Designing a minibinder against a KTSC domain

A histidine on one of the target's helices sits in the middle of this binding site, its ring able both to form hydrogen bonds and to rest against nonpolar side chains. The target is a KTSC domain-containing protein from Planctomycetia, possibly just one domain of it, and the binder is a helical minibinder of 94 residues. Structures and outcomes alike come from computational prediction, with no binding measured.

Target sequence: MIGDIDHEVSYEPVASSNVHSIGYRVSDHSLFVWFKNDAGAVTHRVIYYDVPSHVYLGLRTAASKGKFLDANVKKAGFKFSYF

Starting binder: GLSERRFELLMQAVQDLRESLRLAASPGESEEERERVARYGTPEAIRMIRRDLKKAVREMAGPENAELVRQIDRAVDAGDLDRAEELIRILYAQ

Modelled complex:
């Protein structure tokens, strides 16, 4: 259901306090992140551009998605948009 | 076994490592290429790709494939990427 927007995007719900789901589009190296509030509702959705696939693999296997995102995506300075 | 989507992601991560190793060996002739070398061709970048790839393979393979995972780990660490791809294909075929 969560992949209805783009069939190329891999979507995975995740266990996290602030991350609802993550997705990745291999064709253009786009990382999709659905953020959520304490009630579990999606609050905003961010696309990060030109993210190598190994970063996505690291994110999906990370013990803390939030900490990994901060250190390896946000701090790394990938360009992004809201979608 | 690996799903097709997970297989594709692992194979792309091997290509990330291949490109970083190529960039690490290149002096960079244009400003664009020098920027790529500085970002993706560093020991840090290579270490991060190896970490991410090896951890993903371990988690996706399951315990029944422990020996295959060890072989993939060794190939990734050695930079023997043709071997790493071959082994990941075997994992996918399981």
């Amino acid at each position: 259901m969560i992949g209805d927007i783009d069939h190329e995007v891999s979507y995975e719900p995740v266990a996290s306090s602030n991350v609802h789901s993550i997705g990745y589009r291999v064709s253009d190296h786009s990382l999709f992140v659905w953020f959520k509030n304490d009630a579990g509702a999606v609050t905003h959705r961010v696309i990060y551009y030109d993210v190598p696939s190994h970063v996505y693999l690291g994110l999906r296997t990370a013990a803390s998605k939030g900490k990994f995102l901060d250190a390896n995506v946000k701090k790394a300075g990938f360009k992004f948009s809201y979608f | 076994g690996l799903s097709e989507r997970r297989f594709e992601l692992l194979m792309q991560a091997v290509q990330d490592l291949r490109e970083s190793l190529r960039l690490a060996a290149s002096p960079g002739e244009s400003e664009e290429e020098r920027e790529r070398v500085a970002r993706y061709g560093t020991p840090e970048a290579i270490r991060m790709i190896r970490r991410d790839l090896k951890k993903a393979v371990r988690e996706m393979a399951g315990p029944e494939n422990a020996e295959l995972v060890r072989q993939i780990d060794r190939a990734v660490d050695a930079g023997d990427l043709d071997r790493a791809e071959e082994l990941i294909r075997i994992l996918y075929a399981q």

That histidine is the target's His54. At the outset, the binder's first and third helices lie across the target helix that carries it, along with Ser53, Leu57, Arg60 and Thr61. Each design makes one replacement in the current lead, the best binder so far, and is compared with it.

1. What does p.Gln12Phe, in the binder's first helix, do? Predicted binding is about the same, so the starting binder remains the lead. Glutamine lies against the target's Val26 and Ser53, whereas phenylalanine keeps only Val26, and the binder's Asp16 loses a hydrogen bond to Ser53. A nonpolar ring suits valine, which may offset the losses.

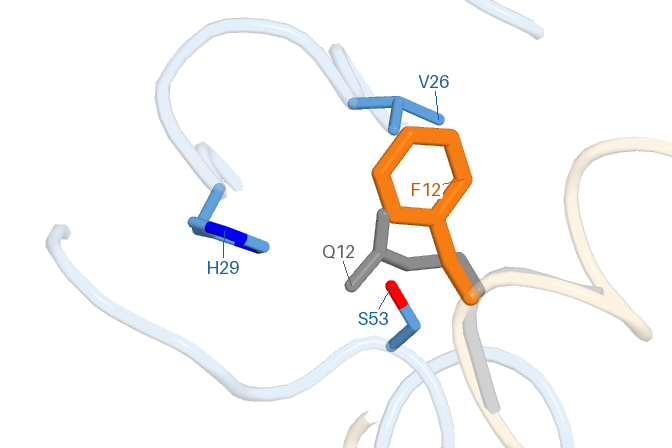
The p.Gln12Phe site with target Val26, His29 and Ser53, showing the old side chain in gray, the new one in orange and target residues in blue. These views use one predicted model apiece and draw its polar contacts as dashes; the discussion ignores those that don't recur across predictions.

2. How does p.Asp52Gln fare in the third helix? The modelled interaction is essentially unchanged, and the replacement is not kept. Like aspartate, the longer, neutral glutamine hydrogen-bonds to the target's His54 and touches Gly58, though it no longer nestles against the histidine. Elsewhere, the binder's Arg39 and Tyr40 gain contacts while its Asp16 and Met60 give some up, apparently an even trade.

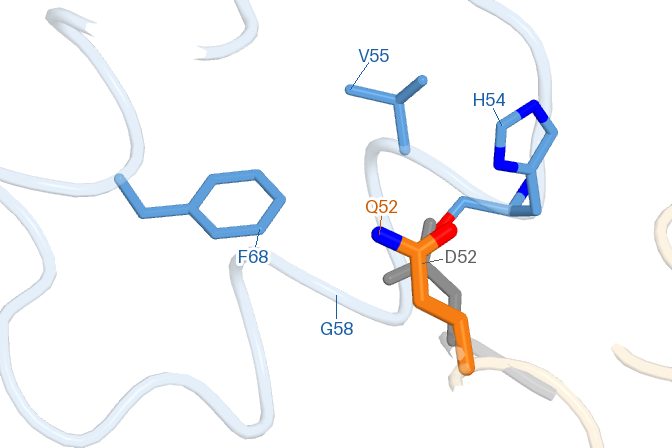
The p.Asp52Gln replacement beside target His54, Val55, Gly58 and Phe68.

3. What follows from p.Met48Phe, also in the third helix? It is predicted to strengthen binding, and this design becomes the current lead. Both side chains only graze the target's His54 and Asn72, so local contacts do not explain the gain. Further off, the binder's Arg39 gains a hydrogen bond to the backbone of target Ala76, while its Glu59 and Met60 slip away from Thr61 and Arg60.

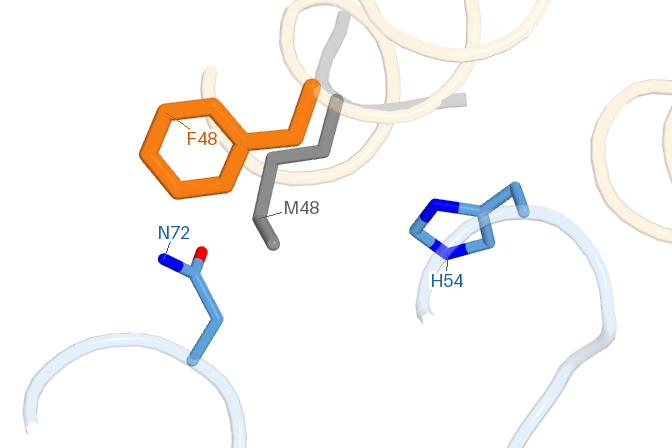
The p.Met48Phe replacement with target His54 and Asn72.

4. What happens when p.Arg6Asp reverses a charge in the first helix? Predicted binding is stronger, and the replacement joins Phe48 in the current lead. The old arginine sits near the target's Arg60, positive against positive, whereas aspartate forms a salt bridge with it. The binder's Glu59 gives up its own bridge to Arg60 and settles against Thr61. Turning repulsion into attraction is the likely source of the gain.

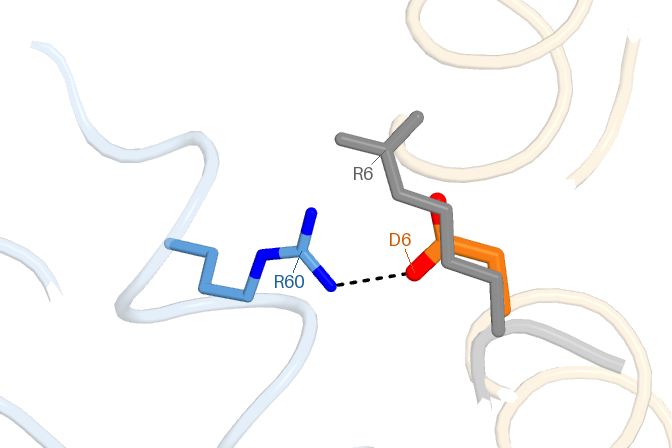
The p.Arg6Asp replacement with target Arg60.

5. How does the binder respond to p.Phe48Gln? No real change in binding is predicted, and Phe48 stays. In this comparison phenylalanine just brushes the target's His54, and glutamine is similarly loose against His54, Phe68 and Asn72. Since a polar amide does about as well, the earlier gain over methionine probably does not depend on an aromatic ring.

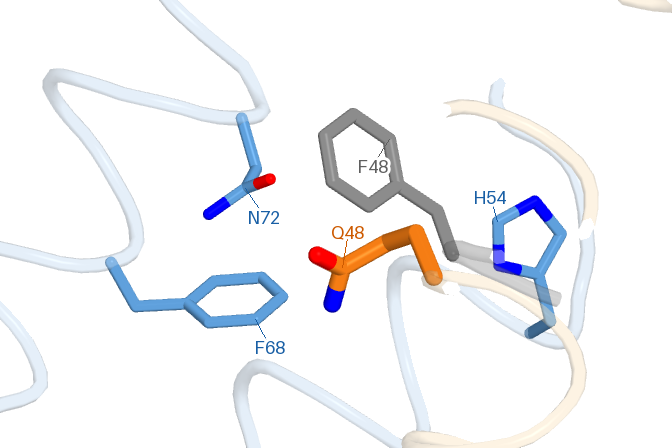
The p.Phe48Gln replacement near target His54, Phe68 and Asn72.

6. What is the effect of p.Asp6Gly? The modelled interaction gets much weaker, so Asp6 is retained. The binder can no longer be placed reliably on the target, leaving no new contacts to read. Glycine cannot form the salt bridge to the target's Arg60, but the starting arginine could not either, and that binder still docked. Glycine's flexibility may therefore also unsettle the first helix.

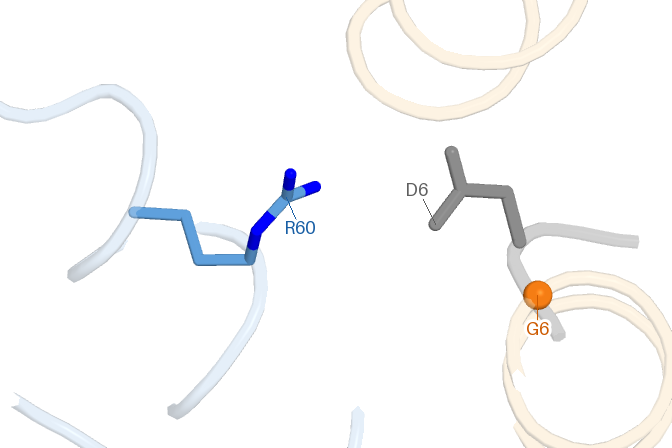
The p.Asp6Gly site with target Arg60.

7. What does p.Asp52Asn do in the third helix? It is expected to help binding and is carried forward with Asp6 and Phe48. Aspartate hydrogen-bonds to the side chain of the target's His54, while asparagine bonds to that residue's backbone and stays against Gly58. The binder's Asp16 now bonds to the histidine ring and its Gln12 to Ser53, although its Arg5 comes near the like-charged Arg60. A short amide may reach the backbone neatly and leave the ring to Asp16, an arrangement not seen with the longer glutamine.

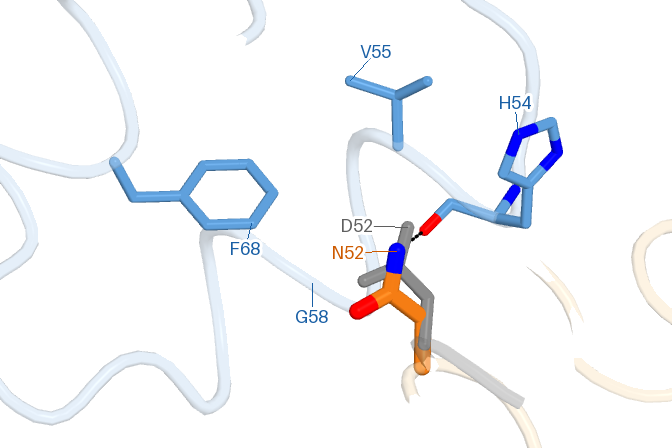
The p.Asp52Asn replacement beside target His54, Val55, Gly58 and Phe68.

8. What comes of p.Ala13Pro, within the first helix? Predicted binding is far weaker, and alanine stays. Proline still touches the target's His54, but the binder's Asp16 and Arg39 lose their hydrogen bonds to the backbones of His54 and Ala76, respectively. Proline lacks the amide hydrogen that a helix relies on, so it plausibly distorts the turn that positions Asp16.

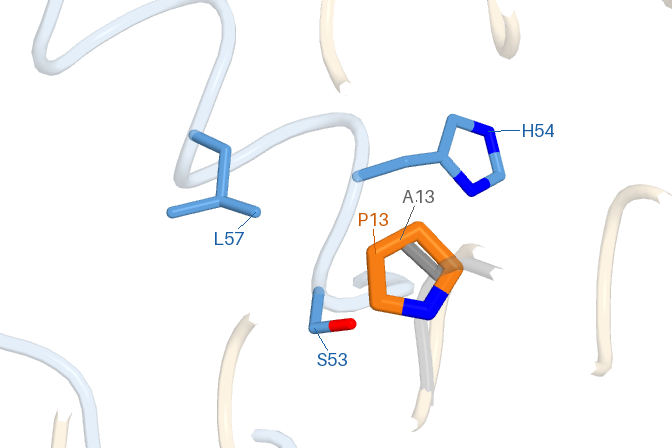
The p.Ala13Pro replacement with target Ser53, His54 and Leu57.

9. How does p.Arg5Lys, early in the first helix, compare? Predicted binding holds level, and the current lead keeps Arg5. Both residues hydrogen-bond to the backbone of the target's Tyr24, on a strand. Lysine also leans on Val26 and avoids arginine's closeness to the positive Arg60. That brings no evident benefit, which suggests the repulsion here is mild.

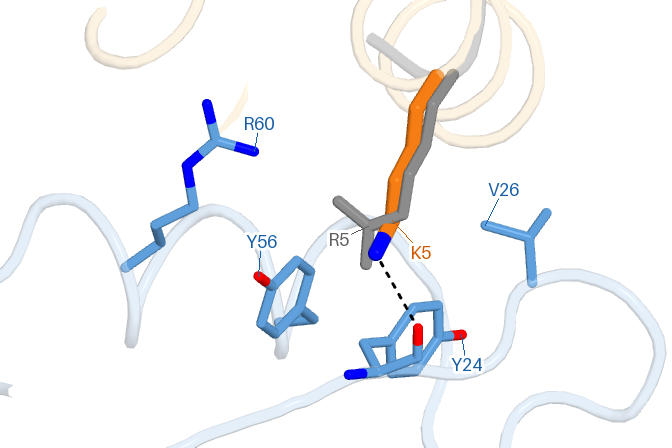
The p.Arg5Lys replacement among target Tyr24, Val26, Tyr56 and Arg60.

10. What about p.Lys55Gln in the third helix? It is expected neither to help nor to hurt, so Lys55 remains. Lysine rests against the target's Thr61 and hydrogen-bonds to its backbone. Glutamine does both and adds a bond to the threonine's hydroxyl. The positive charge thus seems dispensable, and the extra bond may do little more than replace one to water.

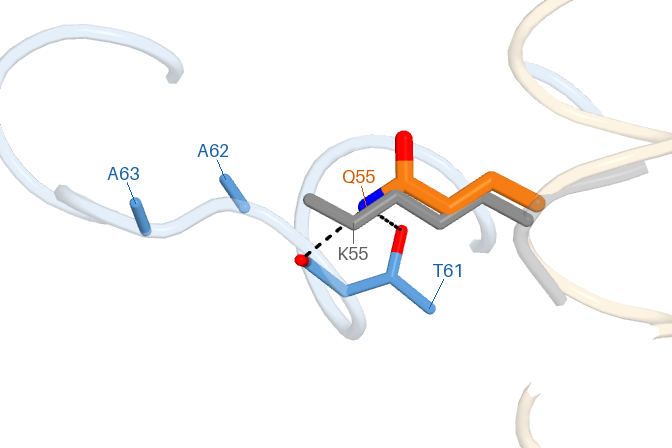
The p.Lys55Gln replacement with target Thr61, Ala62 and Ala63.

11. What does p.Ala56Tyr do, one residue along? The modelled interaction is about as strong as before, and the replacement is not adopted. Alanine touches only the target's Leu57, while tyrosine extends to Thr61 and Arg60 and hydrogen-bonds to the latter. In the first helix, Gln12 loses its bond to target Ser53, the backbone at Leu9 gains one, and Arg5 moves away from Arg60. The broader contact may be offset by this resettling.

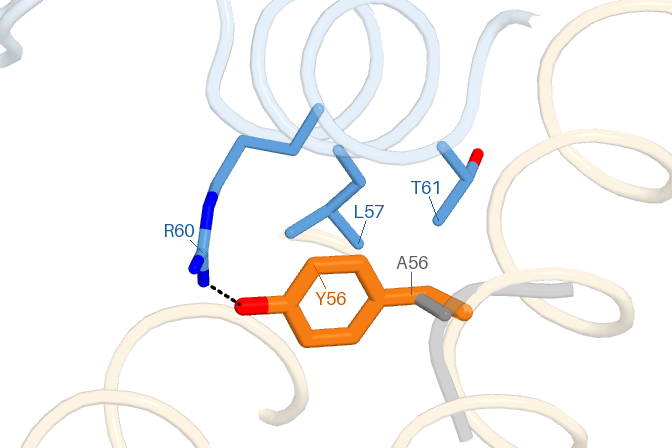
The p.Ala56Tyr replacement with target Leu57, Arg60 and Thr61.

12. And p.Ala56Met at the same position? This is predicted to weaken binding sharply, and Ala56 stays. Methionine touches the target's Leu57 just as alanine does, but the binder's Gln12 loses its hydrogen bonds to His29 and Ser53. Size alone is no explanation, since the larger tyrosine is tolerated. Methionine may disturb the fit without tyrosine's compensating contacts.

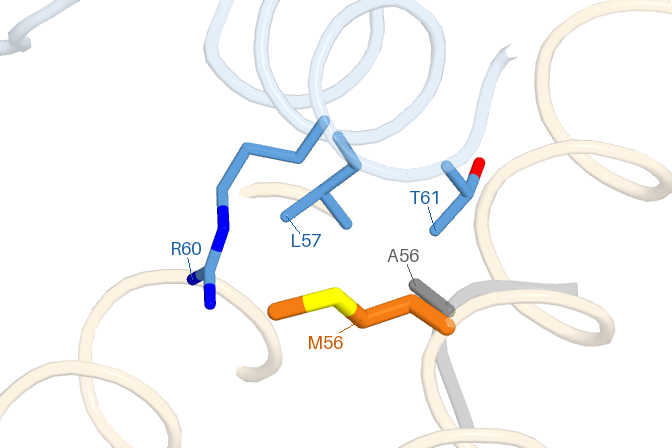
The p.Ala56Met replacement with target Leu57, Arg60 and Thr61.

13. What results from p.Asp16Leu in the first helix? Predicted binding is much weaker, so aspartate is kept. Asp16 lies against the target's His54 and hydrogen-bonds to both its ring and its backbone. Leucine can make neither bond and only skims His54 and Pro52. The binder's Gln12 and Arg39 also lose hydrogen bonds, and new contacts from its Arg5 and Leu9 do not make up for them. Aspartate appears to be a polar anchor that nonpolar bulk cannot replace.

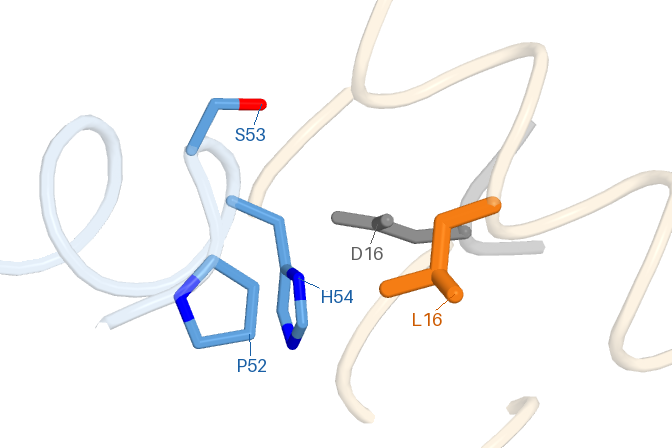
The p.Asp16Leu replacement with target Pro52, Ser53 and His54.

14. Where does p.Asn52Tyr leave the binder? The modelled interaction gets weaker, and Asn52 remains. Tyrosine keeps the contact with the target's Gly58 and reaches Phe68, but gives up the hydrogen bond to the His54 backbone. Aspartate, glutamine and asparagine all bond to His54 in some way, so that link seems worth more than an added aromatic contact.

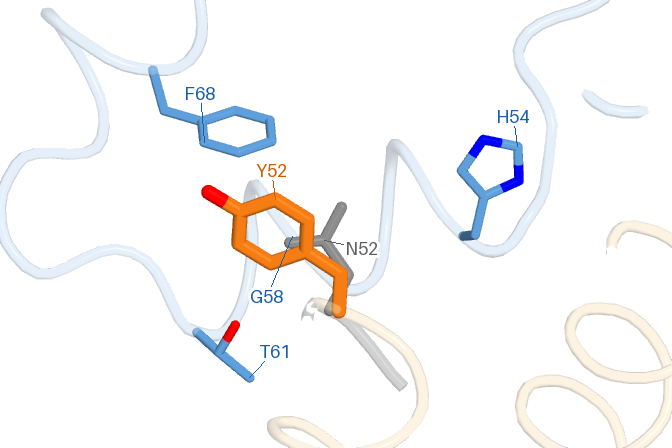
The p.Asn52Tyr replacement among target His54, Gly58, Thr61 and Phe68.

15. How does p.Ile49Leu, a swap between isomers in the third helix, turn out? It is expected to hurt binding badly, and isoleucine stays. Either side chain rests against the target's His54. With leucine, however, the binder's Ala13 leaves the histidine, Ala13 and Asp16 gain hydrogen bonds to Ser53, and Gln12 trades its bond to that serine for a simple touch. The different branching may shift how the helices sit around His54, though the contacts do not account for so large a loss.

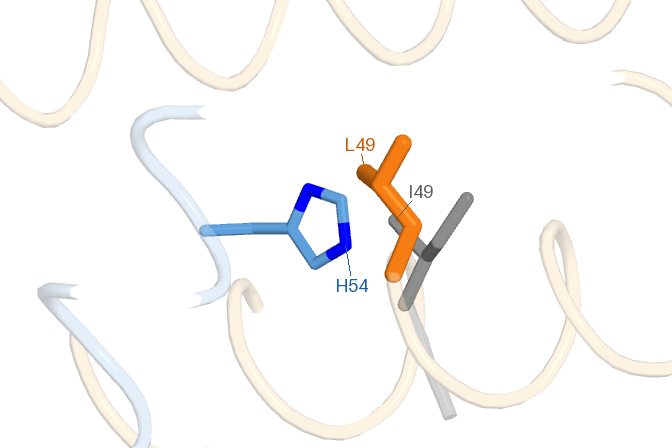
The p.Ile49Leu replacement with target His54.

16. What does p.Ala56Leu do? Predicted binding is far weaker, and the current lead is unchanged. Alanine fits against the target's Leu57, but with leucine the prediction yields no trustworthy arrangement of the two proteins. One possibility is that a branched side chain crowds this spot, whereas tyrosine's flat ring can lie out toward Arg60 and Thr61.

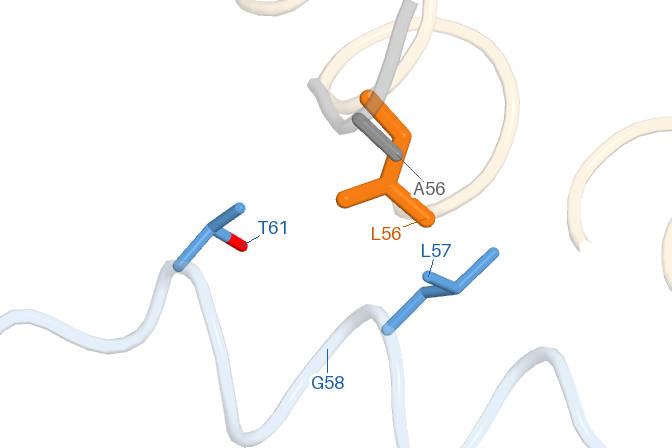
The p.Ala56Leu site with target Leu57, Gly58 and Thr61.

The best design overall is the seventh, which combines p.Arg6Asp, p.Met48Phe and p.Asp52Asn. Its predicted binding is far stronger than that of the starting binder, and its interface is modelled with confidence.

Final binder: GLSERDFELLMQAVQDLRESLRLAASPGESEEERERVARYGTPEAIRFIRRNLKKAVREMAGPENAELVRQIDRAVDAGDLDRAEELIRILYAQ

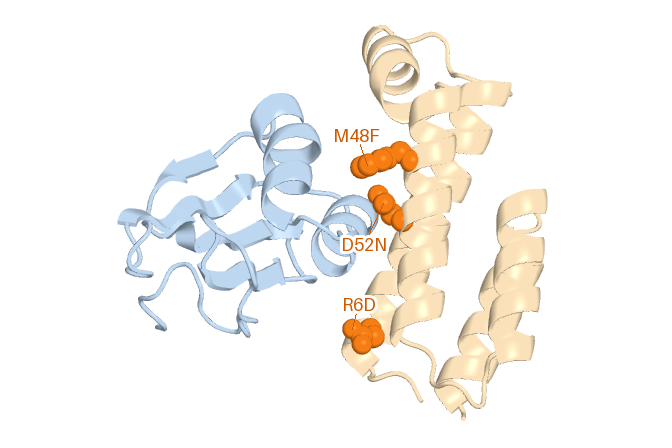
The whole final complex, with the target in pale blue, the binder in pale orange and the side chains that differ from the start as orange spheres.

The predictions favor a binder that closely surrounds the target's His54. That means aspartate at binder position 16 to hydrogen-bond with ring and backbone, asparagine at 52 for the backbone, and Ala13 and Ile49 as nonpolar neighbors. They also favor a negative charge at position 6, opposite the target's Arg60, and alanine at 56 against Leu57, with tyrosine a tolerated alternative. In the final model, the binder's Leu9 lies among target Tyr24, Val26, Tyr56 and Leu57, and its Arg39 reaches Ala76 and Phe78, though neither position is varied here.

Other binder positions allow more choice. Phe48, which in the final model rests against target His54, Phe68 and Asn72, can be glutamine. Position 5 accepts arginine or lysine, position 55 lysine or glutamine, and position 12, in the starting binder at least, glutamine or phenylalanine. The predictions argue against arginine or glycine at 6, proline at 13, leucine at 16 or 49, tyrosine at 52, and methionine or leucine at 56. On this target they favor matched charge and a precise fit around the histidine over added bulk.